# Reshaping a nanobody against an Anaerostipes HTH domain-containing protein

The target, an HTH domain-containing protein from Anaerostipes, possibly just one domain of it: MKRRSTEIMQAILRSKENDISAKQFMSRYDISRRTLKNDINEINDFLKTISMEEILITEDGSFKFGGGCLTEKQ

The starting nanobody: QVQLVESGGGSVQAGGSLRLSCAASGSTLSDFLAAWFRQAPGKGREGVAVIFEAGVAADAVKGRFTISQDNAKNTLYLQMNSLKPEDTAMYYCAAYDFDDDYVDGPASLDDFYWGQGTQVTVSS

Structure prediction before any mutation:
């Protein structure tokens, strides 16, 4: 998995709902929305390999697992 | 580079609870994506929950299982509530190293470090 995709996955796993957005990643990495979607697809291929639900971009540009909220932050 | 040892498995009645532990040594567990997997007889290993600061559980166990981590003890936990017979499996602790360089091709279960597993048996 590309380093950018790994960093995006780490950031999504660390963030609370609405703490980070698609626009923030696009600005941070200077990438298009299409490129970000390709990175999310690579992350979702990894998640599928480990039998976990995919990451979804919500209508407001936030991220969620399987359409639900993160279950635990410790 | 990281060694993982699971404990806390056992037999329990349906509806019961168990807490699994995974002690890590050789490296700091919080530098990894840490995970619990399970394997039932005749099936492949499947992901149960993952954690990197915040935890995410698979749909099949969502709301019943909670992954957590105690960084001071370098230990990963899985709290399993409302256990069902279909949760019967060998449970494995696993860690994925985020510090690996870019790798071409799809991710593989072989890219994880694995514990030896702990058996959980849920009787009706």
């Amino acid at each position: 998995m590309k380093r950018r995709s790994t960093e995006i996955m780490q950031a999504i796993l660390r963030s609370k709902e609405n703490d980070i957005s698609a626009k923030q990643f696009m600005s941070r990495y200077d990438i298009s929305r299409r490129t970000l979607k390709n990175d999310i697809n690579e992350i979702n291929d990894f998640l599928k390999t480990i039998s976990m639900e995919e990451i979804l971009i919500t209508e407001d540009g936030s991220f969620k697992f399987g359409g639900g909220c993160l279950t635990e932050k410790q | 580079q990281v060694q993982l040892v699971e404990s806390g498995g056992g037999s329990v009645q349906a509806g019961g609870s168990l807490r699994l532990s995974c002690a890590a040594s050789g490296s700091t567990l919080s530098d990894f994506l840490a995970a619990w997997f399970r394997q039932a007889p005749g099936k492949g290993r499947e992901g149960v929950a993952v954690i990197f600061e915040a935890g995410v559980a698979a749909d099949a166990v969502k709301g019943r299982f909670t992954i957590s981590q105690d960084n001071a003890k370098n230990t990963l936990y899985l709290q399993m509530n409302s256990l069902k017979p279909e949760d019967t499996a060998m449970y494995y602790c696993a860690a994925y190293d985020f510090d690996d360089d870019y790798v071409d091709g799809p991710a593989s279960l072989d890219d994880f470090y694995w514990g030896q597993g702990t058996q959980v048996t849920v009787s009706s």

The site includes a helical face (target Thr6, Met9, Gln10, Leu13, Arg14, Phe46 and Ile50), flanked by the N-terminus and a loop bearing Met52 and Glu53. Numbering is sequential along each chain. All structures and binding effects here are computed, not measured.

Each mutant is made from and compared with the reference, the best design so far. Changed residues are the binder's; the residues they touch are the target's.

## The helical face and its rim

Binder Asp59 hydrogen-bonds with target Glu53 despite their like charges, and Phe98 covers Thr6, Met9 and Gln10. What are Asp59 to Tyr and Phe98 to Gln likely to do to predicted binding?

Result: Likely diminish it. The mutant cannot be placed reliably, but a polar amide may replace the ring poorly.

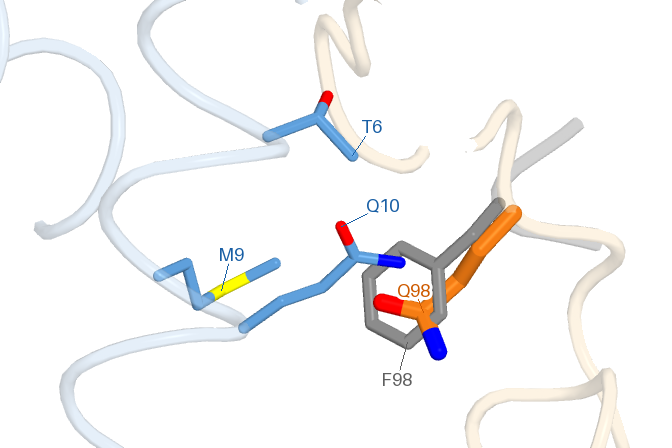
Phe98 to Gln, overlaid on the reference pose by target Thr6, Met9 and Gln10, with the old side chain gray, the new orange and target residues blue. In every panel, a dashed line is a polar contact in that particular model; the text goes by what most predictions agree on, which may be fewer bonds.

Binder Leu33 touches target Phe46, binder Glu53 touches Arg14, and Leu109 grazes Thr49 and Ile50. Are Leu33 to Phe, Glu53 to Ser and Leu109 to Phe expected to enhance or reduce affinity?

Result: Expected to reduce it. The pose is uncertain; the larger rings might crowd the helix.

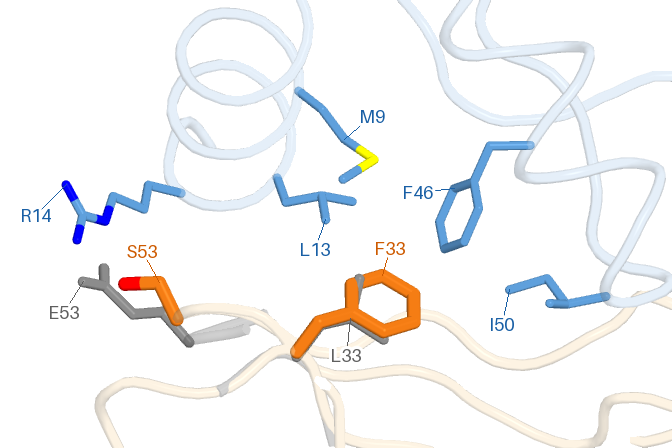
Leu33 to Phe and Glu53 to Ser, with target Phe46 and Arg14.

Binder Phe52 lies against target Gln10, Leu13 and Arg14, binder Glu53 meets Arg14, and Ala57 brushes Met52 and Glu53. If the goal is tighter predicted binding, is the mutant with Phe52 to Asp, Glu53 to Asp and Ala57 to Tyr worth synthesizing?

Result: No, it is predicted to bind far worse. No dependable pose emerges, though a short acid seems poor cover for Leu13.

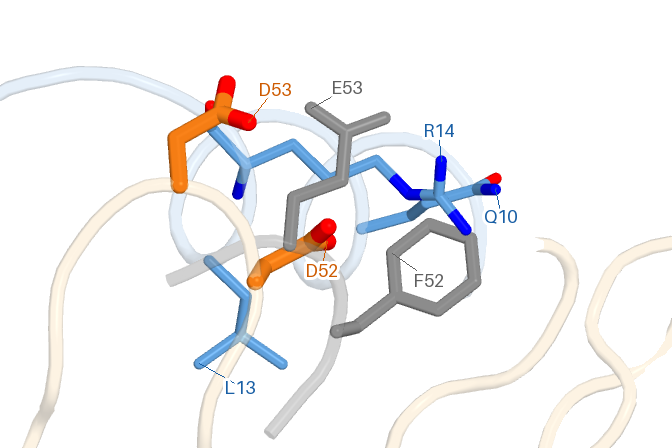
Phe52 to Asp and Glu53 to Asp, with target Gln10, Leu13 and Arg14.

Binder Gly55 skims target Glu72, Val103 pairs backbones with Met1, and Phe112 contacts Phe46 and Ile50. Are Gly55 to Leu, Val103 to Ile and Phe112 to Ser predicted to strengthen or weaken binding?

Result: Predicted to weaken it greatly. The geometry is unresolved, but serine may leave Phe46 and Ile50 uncovered.

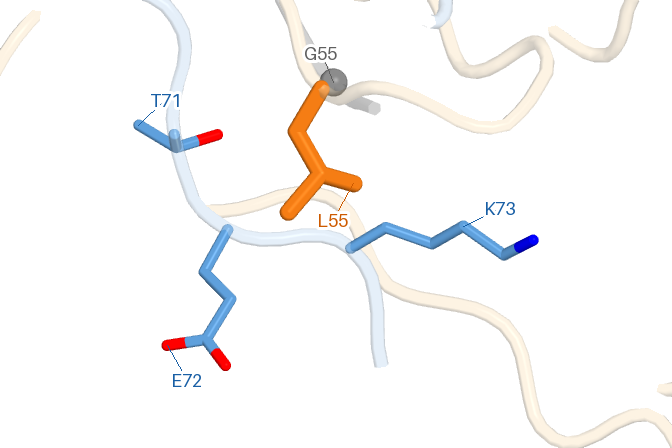
Gly55 to Leu, beside target Thr71, Glu72 and Lys73.

Binder Val50 rests on target Met52, Gly55 skims Glu72, and Phe98 covers Thr6, Met9 and Gln10. What are Val50 to Asn, Gly55 to Tyr and Phe98 to Tyr likely to do?

Result: Likely diminish predicted binding sharply. Without a trustworthy pose the cause is open, though added polarity beside either methionine is plausible.

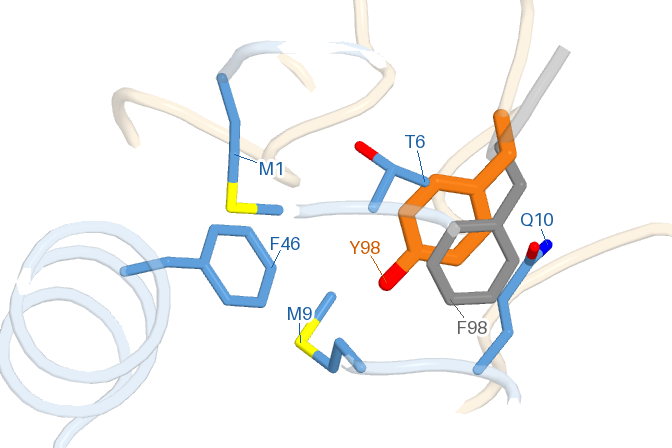
Phe98 to Tyr, overlaid on the reference pose near target Thr6, Met9 and Gln10.

Binder Phe98 covers the helix around target Met9, and Phe112 meets Phe46 and Ile50. Are Phe98 to Met and Phe112 to Leu expected to enhance or reduce affinity?

Result: Expected to reduce it, with no settled pose. Both replacements are hydrophobic, suggesting that ring shape matters at one position or both.

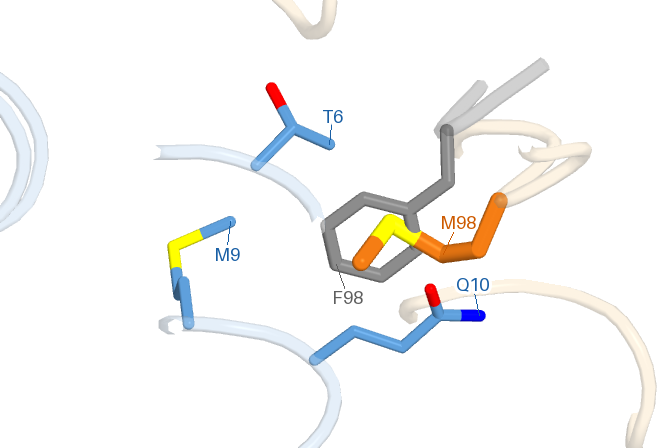
Phe98 to Met, with target Thr6, Met9 and Gln10.

## Around target Arg14 and the N-terminus

Binder Phe52 spans target Gln10, Leu13 and Arg14, while Asp59 adjoins Glu53. Is Phe52 to Pro with Asp59 to Glu worth making?

Result: No, it is expected to bind worse. Its placement is unclear, but proline gives up the aromatic surface and glutamate keeps the like charge.

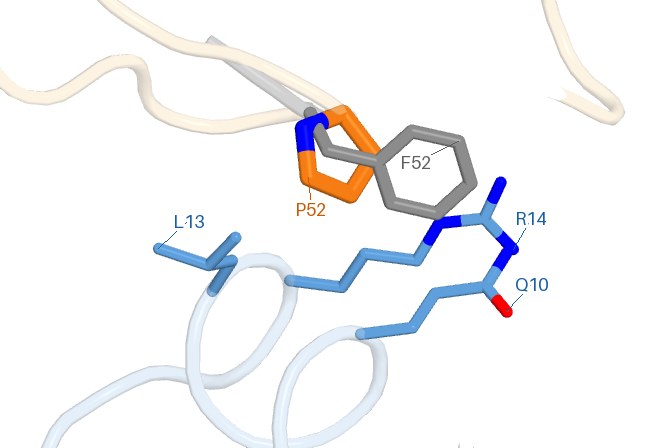
Phe52 to Pro, with target Gln10, Leu13 and Arg14.

Binder Phe52 has those same partners, and Val103 shares a backbone hydrogen bond with target Met1. Are Phe52 to Tyr and Val103 to Asp predicted to strengthen or weaken binding?

Result: Predicted to strengthen it, and both changes enter the reference. Tyr52 keeps the ring's contacts and hydrogen-bonds to Arg14, a plausible source of the gain, though neither change is tested alone. Asp103 only grazes Met1, whose backbone now pairs with binder Gly105.

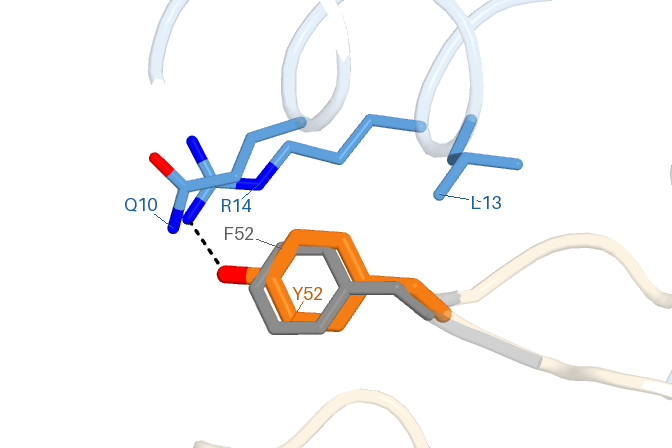
Phe52 to Tyr, with target Gln10, Leu13 and Arg14.

Binder Phe32 has no lasting contact, and Ala54 brushes target Leu13 and Thr71. What are Phe32 to Tyr and Ala54 to Gly likely to do to modelled binding?

Result: Likely nothing, so the reference stays. Gly54 gains a backbone bond with Leu13, perhaps offset by binder Gly105 losing Met1 and Val56 losing Leu70. Tyr32 remains out of contact.

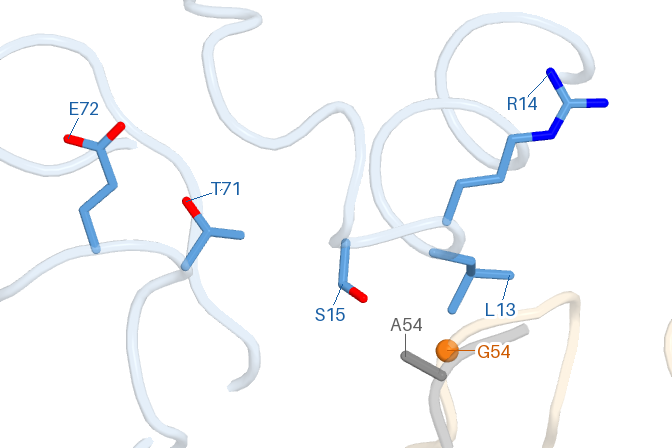
Ala54 to Gly, near target Leu13 and Thr71.

Binder Gly55 grazes target Thr71 and Lys73, and Phe98 covers Thr6, Met9 and Gln10. Are Gly55 to Tyr and Phe98 to Ser expected to enhance or reduce affinity?

Result: Expected to reduce it severely. No reliable pose forms; serine may leave a hollow over Met9, though Tyr55 could also contribute.

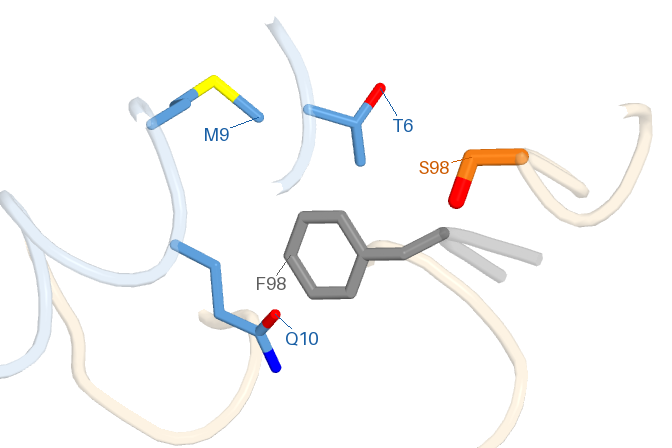
Phe98 to Ser, with target Thr6, Met9 and Gln10.

Binder Tyr96 touches target Phe46, Phe98 covers the Met9 patch, and Tyr102 meets Arg3. Is the mutant with Tyr96 to Phe, Phe98 to Gly and Tyr102 to Asp worth synthesizing?

Result: No, it is predicted to bind much worse. The pose is indeterminate, but removing two rings presumably strips away considerable packing.

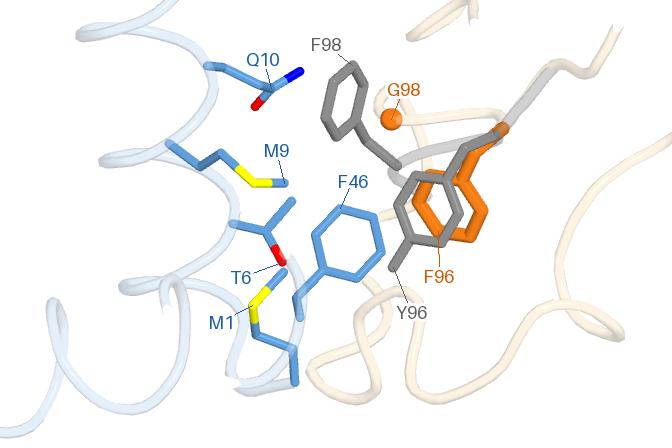
Phe98 to Gly and Tyr96 to Phe, overlaid on the reference pose near target Met9 and Phe46.

## The CDR2 edge and target Phe46

Binder Asp59 sits against target Glu53, acid beside acid. Is Asp59 to Lys predicted to strengthen or weaken binding?

Result: Predicted to strengthen it, and Lys59 is carried forward. It still touches Glu53 but forms no salt bridge, so relief of repulsion is the likely reason. The earlier tyrosine here came with a Phe98 change, which could have masked any such benefit.

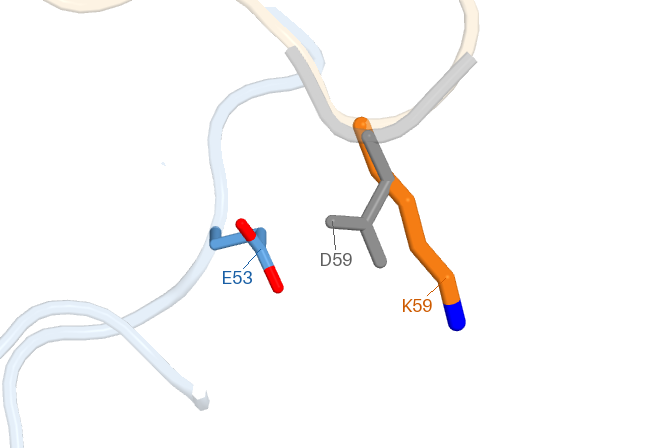
Asp59 to Lys, with target Glu53.

Binder Ala57 grazes target Met52, Ala58 grazes Ser51 and Met52, and Ala107 touches Phe46. What are Ala57 to Val, Ala58 to Arg and Ala107 to Val likely to do?

Result: Likely enhance predicted binding, and all three are kept. Arg58 settles against Met52, Val107 stays on Phe46, and Val57 makes only light contact. Fuller packing may be responsible, although binder Val56 loses Met52 and Tyr102 loses Arg3.

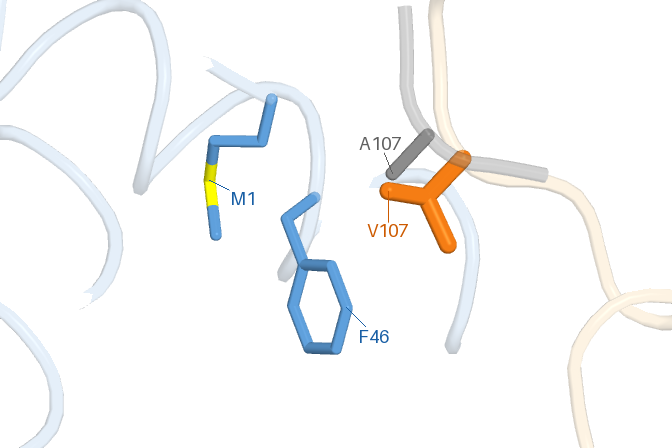
Ala107 to Val, with target Met1 and Phe46.

Binder Glu53 forms a salt bridge with target Arg14, Gly55 has no stable partner, and Val56 touches Phe65. Are Glu53 to Gly, Gly55 to Leu and Val56 to Pro expected to enhance or reduce affinity?

Result: Expected to do neither, so none is kept. The pose shifts, the bridge disappears, Pro56 disengages, and Leu55 brushes Leu13, Ser15 and Lys16. Binder Val57 now reaches Leu13 and Phe65, which may compensate.

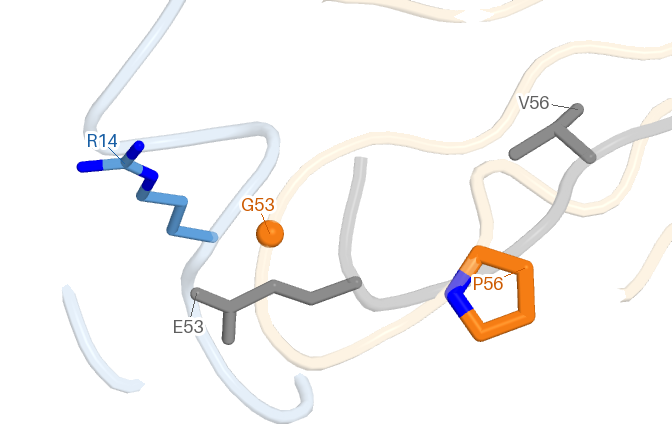
Val56 to Pro and Glu53 to Gly near target Arg14, with the old binder overlaid on the new pose.

Binder Gly55 lacks a steady partner, while Tyr96 lies against target Phe46. Is Gly55 to Pro with Tyr96 to Arg worth making?

Result: No, it is expected to bind far worse. Neither new residue holds a contact, and binder Phe98 trades Gln10 for Met1 and Phe46. Losing the ring on Phe46 is a likely cost, though proline may also strain CDR2.

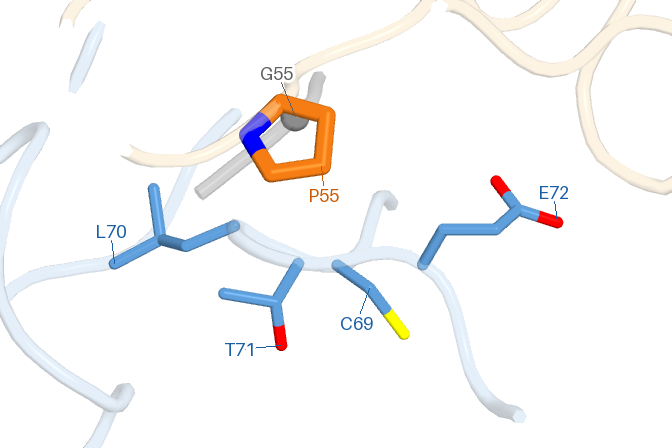
Gly55 to Pro, near target Cys69 through Glu72.

Binder Ala54 just reaches target Leu13, and Gly55 holds no lasting contact. Are Ala54 to Gly and Gly55 to Arg predicted to strengthen or weaken binding?

Result: Predicted to strengthen it, and both join the reference. In a shifted pose, Gly54 pairs backbones with Gln74, while Arg55 lies along Arg14, Thr71 and Glu72 and hydrogen-bonds to Thr71. A long, flexible, basic side chain may suit this polar edge. Gly54 appeared earlier without a gain, pointing to arginine or the combination.

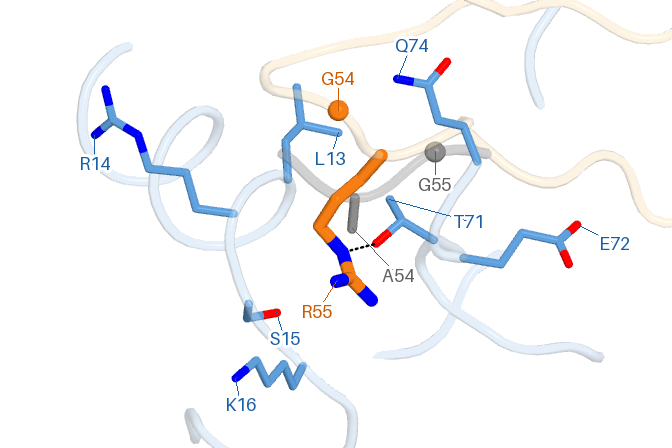
Gly55 to Arg and Ala54 to Gly, with target Arg14, Thr71, Glu72 and Gln74.

Binder Tyr96 contacts target Phe46, and Gly105 shares a backbone bond with Met1. What are Tyr96 to Phe and Gly105 to Asn likely to do to computed binding?

Result: Likely nothing, and the reference stands. Both contacts survive, suggesting that the hydroxyl at 96 is dispensable. Nearby, binder Asp101 gains a hydrogen bond to Thr6, while Asp103 loses Lys2.

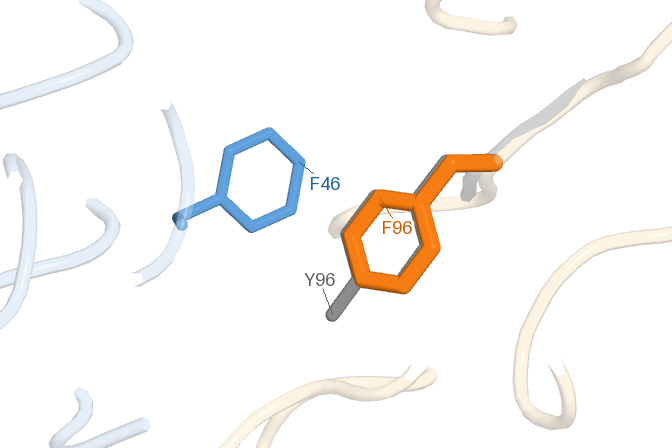
Tyr96 to Phe, with target Phe46.

## The whole interface

The best design overall, predicted with a confident pose to bind far better than the start: QVQLVESGGGSVQAGGSLRLSCAASGSTLSDFLAAWFRQAPGKGREGVAVIYEGRVVRKAVKGRFTISQDNAKNTLYLQMNSLKPEDTAMYYCAAYDFDDDYDDGPVSLDDFYWGQGTQVTVSS

It carries Phe52 to Tyr, Ala54 to Gly, Gly55 to Arg, Ala57 to Val, Ala58 to Arg, Asp59 to Lys, Val103 to Asp and Ala107 to Val.

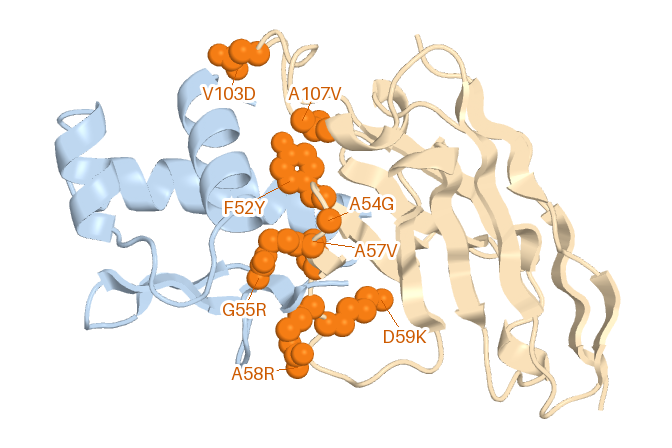
The final complex, with the target pale blue, the binder pale orange and changed side chains as orange spheres.

The predictions favor hydrophobic cover for target Phe46 and Ile50, supplied by binder Leu33, Phe37, Val50, Val107, Phe112 and an aromatic ring at 96. They favor keeping binder Phe98 over target Met9: every mutant replacing it fares worse, although each carries other changes. Binder position 52 suits tyrosine, which covers target Leu13 and hydrogen-bonds to Gln10 and Arg14.

At the rim, the models favor basic CDR2 residues: Arg55 by target Thr71, Arg58 in a final salt bridge with Glu72, and Lys59 near Met52. Backbone bonds hold both ends of the target, Met1 and Gln74. The predictions argue against an acid at binder position 59, and against trading the rings at 52, 96, 98 or 112 for non-aromatic side chains.